Mutations in a minibinder against serine O-acetyltransferase

The target is serine O-acetyltransferase from Gilliamella sp., possibly one domain of it.

Target sequence: VHPYSITINRNVTIGDNLTIHQNVTIGQSHSPIRIIIGDNVSIGANSVILGGKIKIGNNVKIGAMSFVNKDIPDNCTVYTQKTNTIIQ

Starting binder: GPPDFALRIRRAPGAPRPPLPPLLQNFSGVFQLRPPRMLPDGERQPPRLLELVALPDRRVRITVRVGDREVVREVPAREAPRALRELLQ

Computed backbone of the complex, before any changes:
């Protein structure tokens, strides 16, 4: 089992001090990508930052298994709420 | 559980904006980091990329974990994709 895979699409601009954990994808391959990521950002494992036009501010922590499809302001922590739907 | 992986990308003082554009060009505009082929049980763990640092004069410092040690190489940015393939075999 491979411990990590990181994909960063073109037209992604990053600031300084970006930390990326395993299995992170930044940008979709089939949409115009314009993603700007600020300084001091960490992106938790298995997270996806979708394409289109996204701005992620400075000093942002993105939690593991997050799905980011909105602009994120400076100085915040992002989680994507996760729950199960059980069909019997 | 398994060790956390974290790749840090930063730039040294005075260095230009980030090293990603040269690396992205080698993958048709997409930067992908794939782990080396998984080794059979009992063999050493594969190398892991830890850090990329943009340096002045269009150079990049690459830090890789190999077993219990860290290996550091500094190369011109245009040579970084080849250096990464060599280090991560």
């Amino acid at each position: 089992v491979h411990p990590y895979s990181i994909t960063i699409n073109r037209n992604v601009t990053i600031g300084d001090n970006l930390t990326i954990h395993q299995n992170v994808t930044i940008g979709q391959s089939h949409s115009p990508i314009r993603i700007i990521i600020g300084d001091n950002v960490s992106i938790g494992a298995n997270s996806v930052i979708l394409g289109g036009k996204i701005k992620i501010g400075n000093n942002v922590k993105i939690g593991a298994m997050s799905f980011v499809n909105k602009d994120i302001p400076d100085n915040c922590t992002v989680y994507t709420q996760k729950t199960n739907t059980i069909i019997q | 559980g398994p060790p956390d992986f974290a790749l840090r990308i930063r730039r040294a003082p005075g260095a230009p904006r980030p090293p990603l554009p040269p690396l992205l060009q080698n993958f048709s505009g997409v930067f992908q980091l794939r782990p080396p082929r998984m080794l059979p049980d009992g063999e050493r763990q594969p190398p892991r990329l830890l850090e990329l640092v943009a340096l002045p004069d269009r150079r990049v410092r690459i830090t890789v974990r190999v077993g219990d040690r860290e290996v550091v190489r500094e190369v011109p940015a245009r040579e970084a994709p080849r250096a990464l393939r060599e280090l991560l075999q």

All structures and outcomes here are computed, and none is measured.

The first design mutates binder Ala6 to Thr and Arg11 to Lys, and is predicted to leave the complex about as stable as before. Both sit in the binder's first strand. Ala6 only grazes the target, while Thr6 rests on target His21 and hydrogen bonds to it. Lys11 keeps the backbone hydrogen bond to target Asp16, but binder Gln32 loses target Thr7. The starting binder remains the current lead.

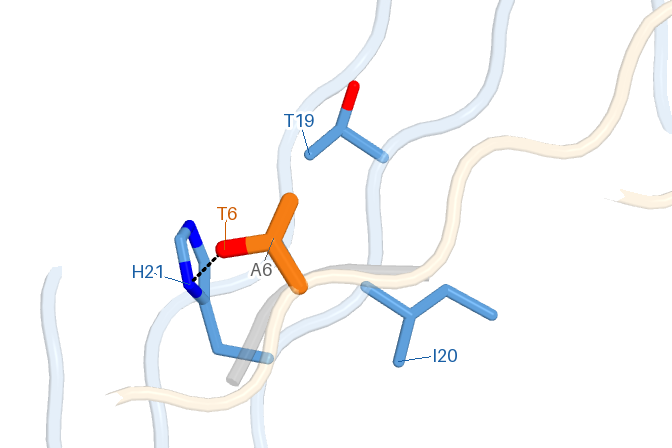
Ala6 to Thr beside target Thr19, Ile20 and His21, with the old side chain gray, the new one orange and target residues blue. In every panel, a dashed line is a polar contact in that particular model; some don't hold up in repeat predictions, and the text doesn't count them.

Binder Ala6 to Pro with Arg17 to Ser makes no appreciable difference to predicted stability. The proline ring lies against target Thr19 and His21, but binder Phe5 loses target Tyr4 and its backbone hydrogen bonds to target His21 and Gln22, perhaps canceling the gain. Loop position 17 has no steady contact either way.

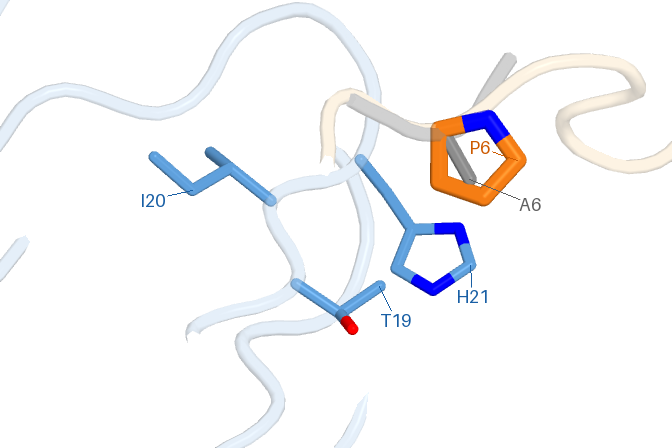
Ala6 to Pro, with target Thr19, Ile20 and His21.

Mutating binder Leu7 to Lys and Arg8 to Asn is predicted to destabilize the complex severely. In the current lead, Leu7 sits against target Ile6 and pairs its backbone with target Ile20, while Arg8 hydrogen bonds to target Asn17. The variant cannot be placed reliably. A charge beside isoleucines is a plausible cause, though either mutation could contribute.

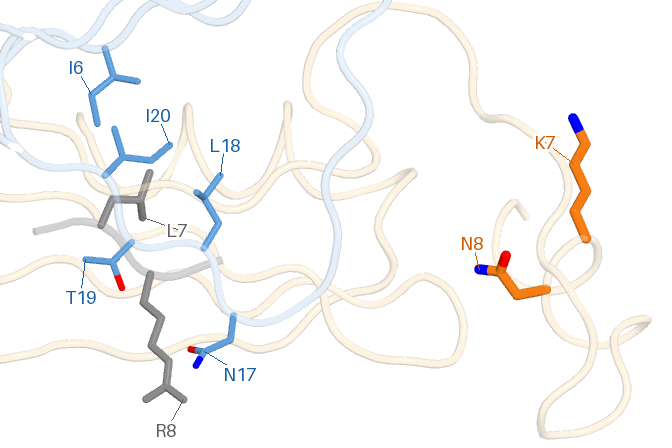
Leu7 to Lys and Arg8 to Asn overlaid on the earlier pose, with target Ile6 and Asn17 through Ile20.

Binder Leu7 to Asn, again with Arg8 to Asn, also brings a large predicted destabilization and no dependable model. An uncharged amide is still a poor partner for target Ile6, but the shared mutation at position 8 prevents blaming position 7 alone.

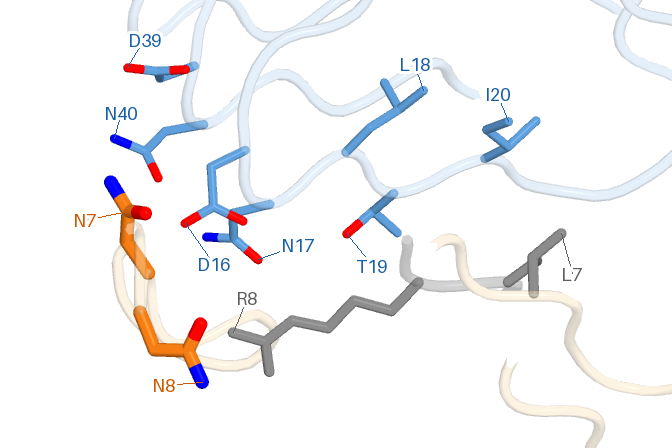
Leu7 to Asn and Arg8 to Asn overlaid on the earlier pose, with target Asp16 through Ile20.

With binder Phe5 to Leu and Arg17 to Asn, predicted stability is essentially unchanged. In the first strand, Leu5 gives up packing on target Tyr4 and His21 but keeps Ile6, Gln22 and the backbone hydrogen bonds. Asn17 has no steady partner. The binder shifts, bringing its Pro3 and Asp4 onto the target while its Gly29 and Phe31 lose their backbone pairing. The current lead stays.

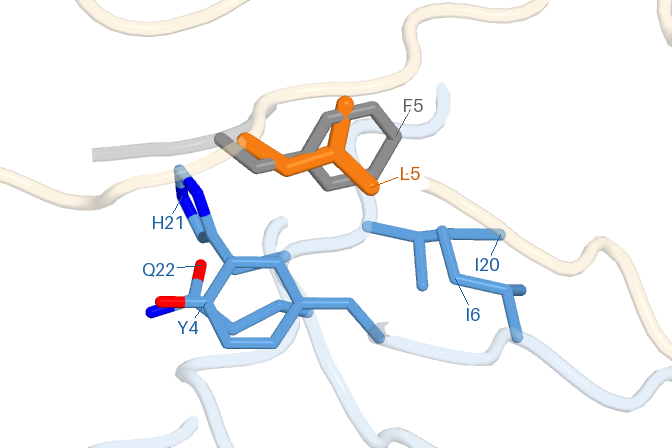
Phe5 to Leu, with target Tyr4, Ile6, His21 and Gln22.

Binder Phe5 to Gln with Gln32 to Trp is predicted to destabilize the complex. Gln5 merely brushes target Tyr4 and Gln22, probably being too polar to replace the ring against target Ile6. In the second strand, position 32 trades target Thr7 for His2 as the binder shifts, and binder Gly29 and Phe31 again come unpaired.

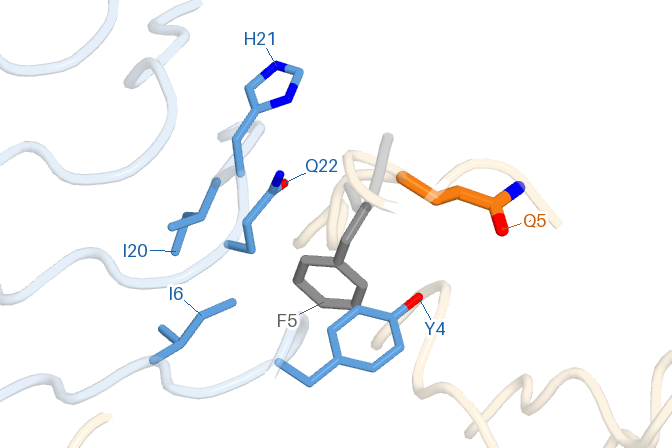
Phe5 to Gln, with target Tyr4, Ile6, His21 and Gln22.

The next design mutates binder Arg17 to Tyr and Pro35 to Leu, and is predicted to stabilize the complex. Pro35, in the second strand, lies against target His2, Pro3 and Tyr4 but has no amide hydrogen to donate. Leu35 still packs against Tyr4, pairs with its backbone and adds a backbone hydrogen bond to His2. Tyr17 has no steady contact here, so better strand pairing is the likelier explanation, though it is not isolated. Binder Leu7 also gains packing with target Ile20, while binder Arg8 loses target Asn17 and binder Leu33 loses target Tyr4. This becomes the current lead.

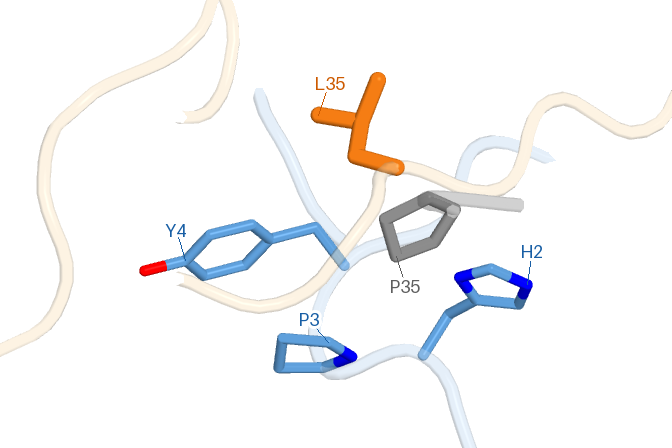
Pro35 to Leu, with target His2, Pro3 and Tyr4.

A large destabilization is predicted for binder Asp4 to Ser with Phe5 to Tyr. Loop position 4 only skims target Gln22 in either form. Tyr5 lies against target Tyr4 instead of Ile6 and loses its hydrogen bonds to Gln22, and binder residues 29 to 31 lose contacts too. The added hydroxyl may keep the ring from settling against Ile6.

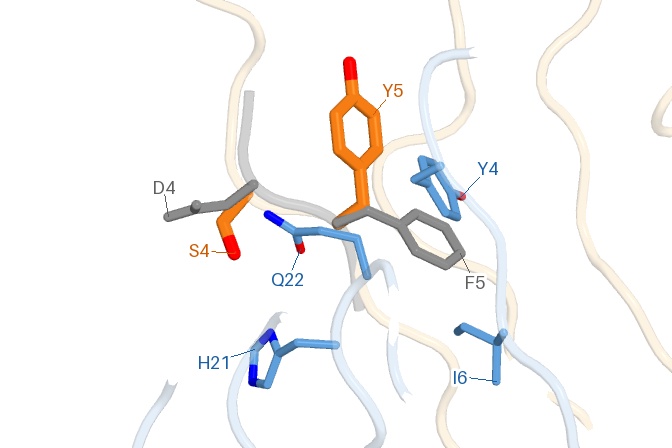
Phe5 to Tyr and Asp4 to Ser, with target Tyr4, Ile6, His21 and Gln22.

Binder Leu7 to Arg with Arg11 to Asn is predicted to destabilize the complex greatly. No trustworthy arrangement emerges. A guanidinium should suit target Ile6 and Ile20 poorly, although the mutation facing target Asp16 may also matter.

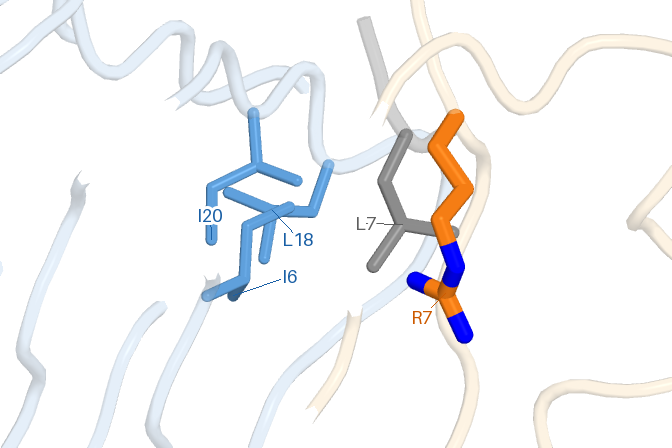
Leu7 to Arg, with target Ile6, Leu18 and Ile20.

For binder Leu7 to Gly and Arg10 to Asn, the prediction is a sharp destabilization, with the binder's position uncertain. Arg10 hardly reaches target Asp16 and Asn17, so the likelier cause is glycine, which removes the side chain against target Ile6 and Ile20 and makes the strand more flexible.

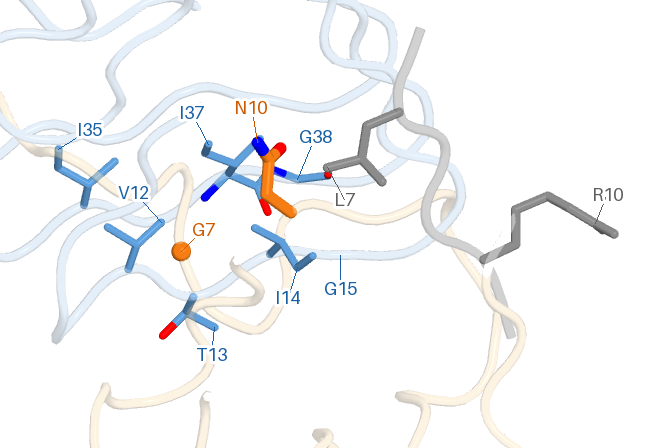
Leu7 to Gly and Arg10 to Asn overlaid on the earlier pose, with target Val12 through Gly15.

Mutating binder Gln25 to Tyr and Leu39 to Arg is predicted to stabilize the complex. Both are in loops. Position 25 goes from grazing target Val12 to grazing Ile8, position 39 has no steady contact before or after, and binder Leu20 loses target Ile14. These contacts do not explain the gain. Both mutations carry forward as the current lead.

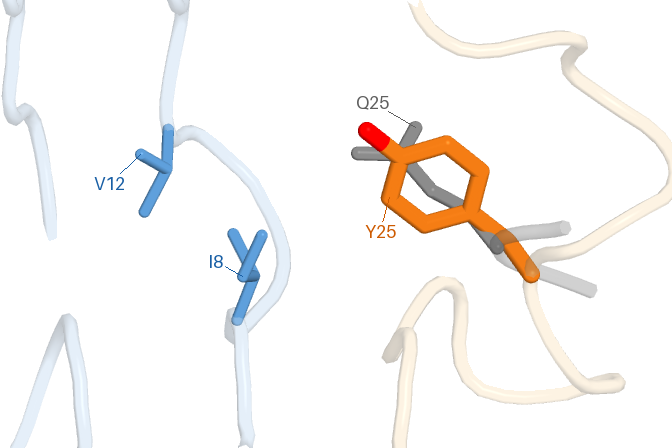
Gln25 to Tyr, with target Ile8 and Val12.

Binder Ser28 to Ala with Phe31 to Tyr is predicted to destabilize the complex. In the second strand, Tyr31 keeps the packing and backbone pairing with target Ile8 and also reaches target Arg10, which loop residue 28 stops brushing. Binder Leu20 regains target Ile14, but binder Val30 loses target Asn9, so a larger ring may disturb the neighboring loop.

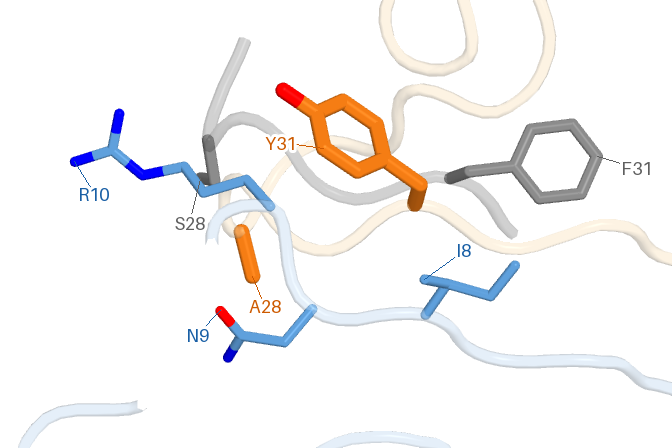
Phe31 to Tyr and Ser28 to Ala, with target Ile8, Asn9 and Arg10.

With binder Leu7 to Phe and Arg10 to His, the predicted destabilization is large. Yet Phe7 keeps the contacts with target Ile6 and Ile20, His10 lies against target Asn17 as the arginine now does, and binder Tyr25 gains target Asn9 and Arg10. The contacts leave this unexplained, though position 7 may need leucine's shape as well as its hydrophobicity.

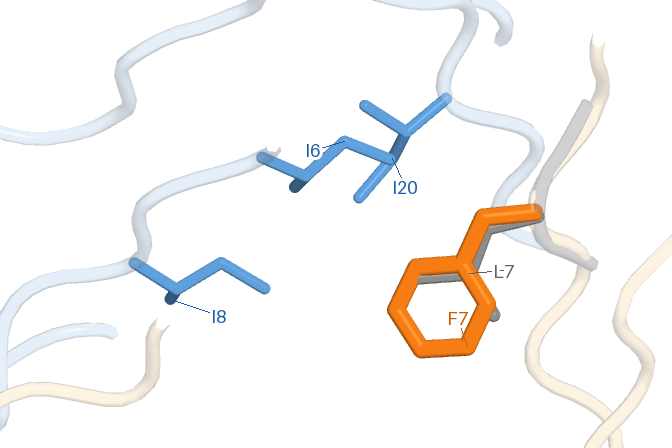
Leu7 to Phe, with target Ile6, Ile8 and Ile20.

Binder Asp4 to Pro with Phe5 to Ile is predicted to destabilize the complex. Pro4 stays peripheral, and Ile5 only grazes target His21, losing the packing on Ile6 and Gln22 and the backbone hydrogen bonds. Binder Ile9 also loses target Ile14, although binder Tyr25 gains contacts. Since leucine is tolerated at position 5, branching close to the backbone may be the problem, or else the adjacent proline.

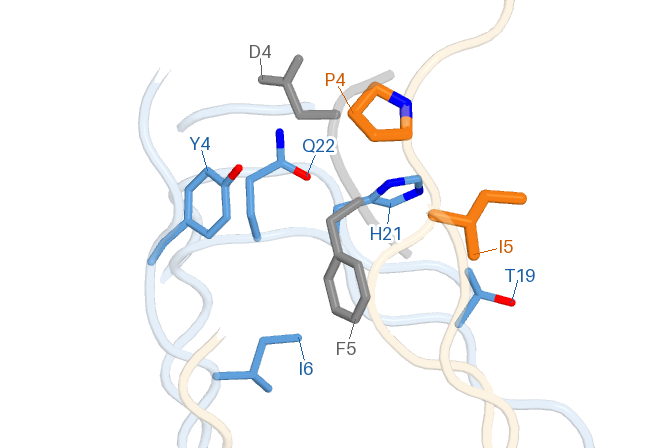
Phe5 to Ile and Asp4 to Pro, with target Tyr4, Ile6, His21 and Gln22.

Strong destabilization is predicted for binder Arg8 to Asn with Arg11 to Glu. The model finds no convincing placement. Arg8 only skims target Asn17 to Thr19 in the current lead, but Arg11 lies against target Asp16, which could repel a glutamate. Asn8, a poor strand former, has also accompanied two earlier large losses.

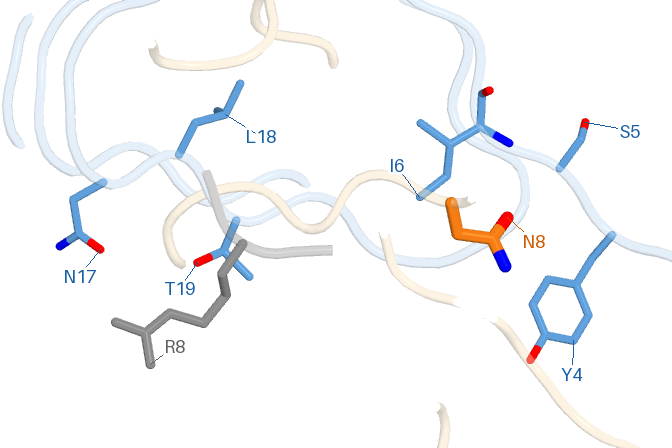
Arg8 to Asn overlaid on the earlier pose, with target Asn17, Leu18 and Thr19.

Mutating binder Leu35 to Arg and Pro40 to Lys is predicted to destabilize the complex heavily. Arg35 loses both packing and backbone pairing with target Tyr4, while loop position 40 still has no steady partner. The binder shifts, and its Val30 and Phe31 lose their hold. Arginine has an amide hydrogen, so a nonpolar side chain seems to matter here too.

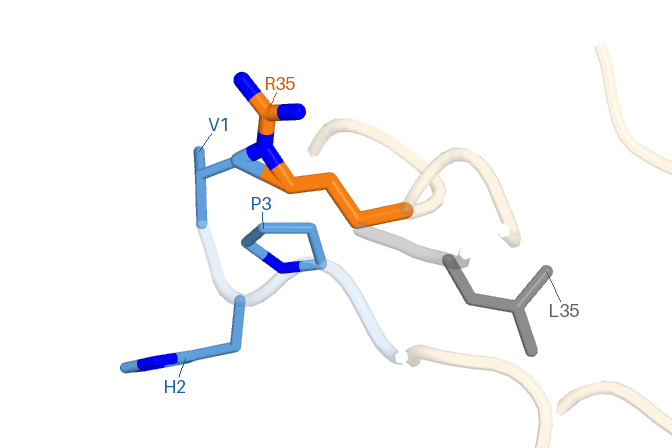
Leu35 to Arg with the old binder overlaid on the new pose, beside target Val1, His2 and Pro3.

Binder Ile9 to Gln with Pro40 to Trp gives a major predicted destabilization and no credible pose. Ile9, in the first strand, rests on target Ile14 and pairs with the backbone of Asn17 and Leu18. Since Pro40 makes no steady contact, losing that hydrophobic anchor is the more likely cause.

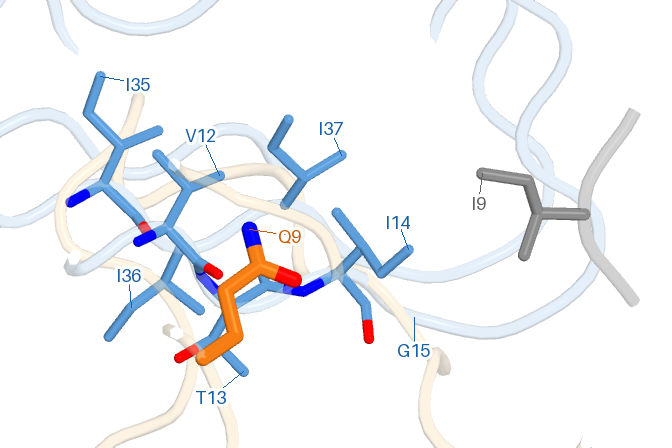
Ile9 to Gln overlaid on the earlier pose, with target Val12 through Gly15.

Binder Ala6 to Tyr with Phe31 to Trp is predicted to destabilize the complex substantially. Tyr6 gains packing with target Thr19 and His21, Trp31 keeps target Ile8, and binder Gln32 gains target Ser5. Binder Val30 loses target Asn9, as it does with Tyr31, which hints at crowding but hardly explains so large a loss.

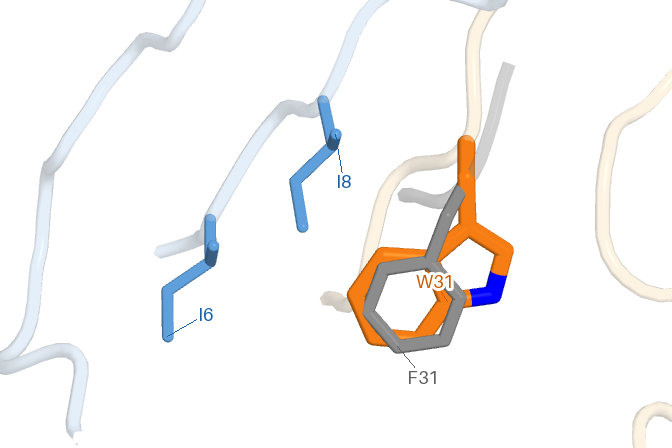
Phe31 to Trp, with target Ile6 and Ile8.

The best design overall carries Arg17 to Tyr, Gln25 to Tyr, Pro35 to Leu and Leu39 to Arg, and is predicted to form a far more stable complex than the starting binder. In its confidently modeled interface, binder Tyr17 now lies against target Gly15 and hydrogen bonds to target Asp39.

Final binder: GPPDFALRIRRAPGAPYPPLPPLLYNFSGVFQLRLPRMRPDGERQPPRLLELVALPDRRVRITVRVGDREVVREVPAREAPRALRELLQ

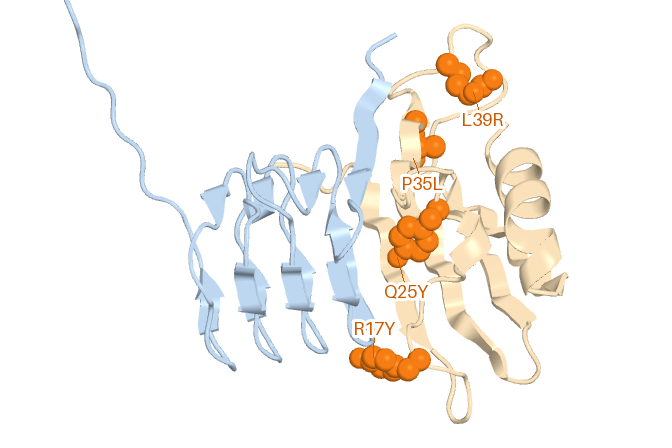
The final complex, with the target pale blue, the binder pale orange and side chains that differ from the start as orange spheres.

The predictions favor a binder that pairs two strands with the target's backbone and covers its isoleucines with nonpolar side chains of the right size. In the first strand, that means Phe or Leu at position 5 against target Ile6, Leu7 against target Ile6 and Ile20, Ile9 against target Ile14, and Arg or Lys at position 11 beside target Asp16. In the second, it means Phe31 against target Ile8, Leu33 against target Ile6, and Leu35, with its free amide hydrogen, against target Tyr4. Tyr17, Tyr25 and Arg39 belong to the favored loops, though their separate contributions are unknown.

Because the mutations come in pairs, what to avoid is inferred. The predictions disfavor polar or charged side chains at binder positions 5, 7, 9 and 35, Tyr or Ile at 5, Gly or Phe at 7, Asn at 8, Asn or Glu at 11, and larger rings at 31. Extra contacts from position 6 bring no predicted gain in any design that makes them.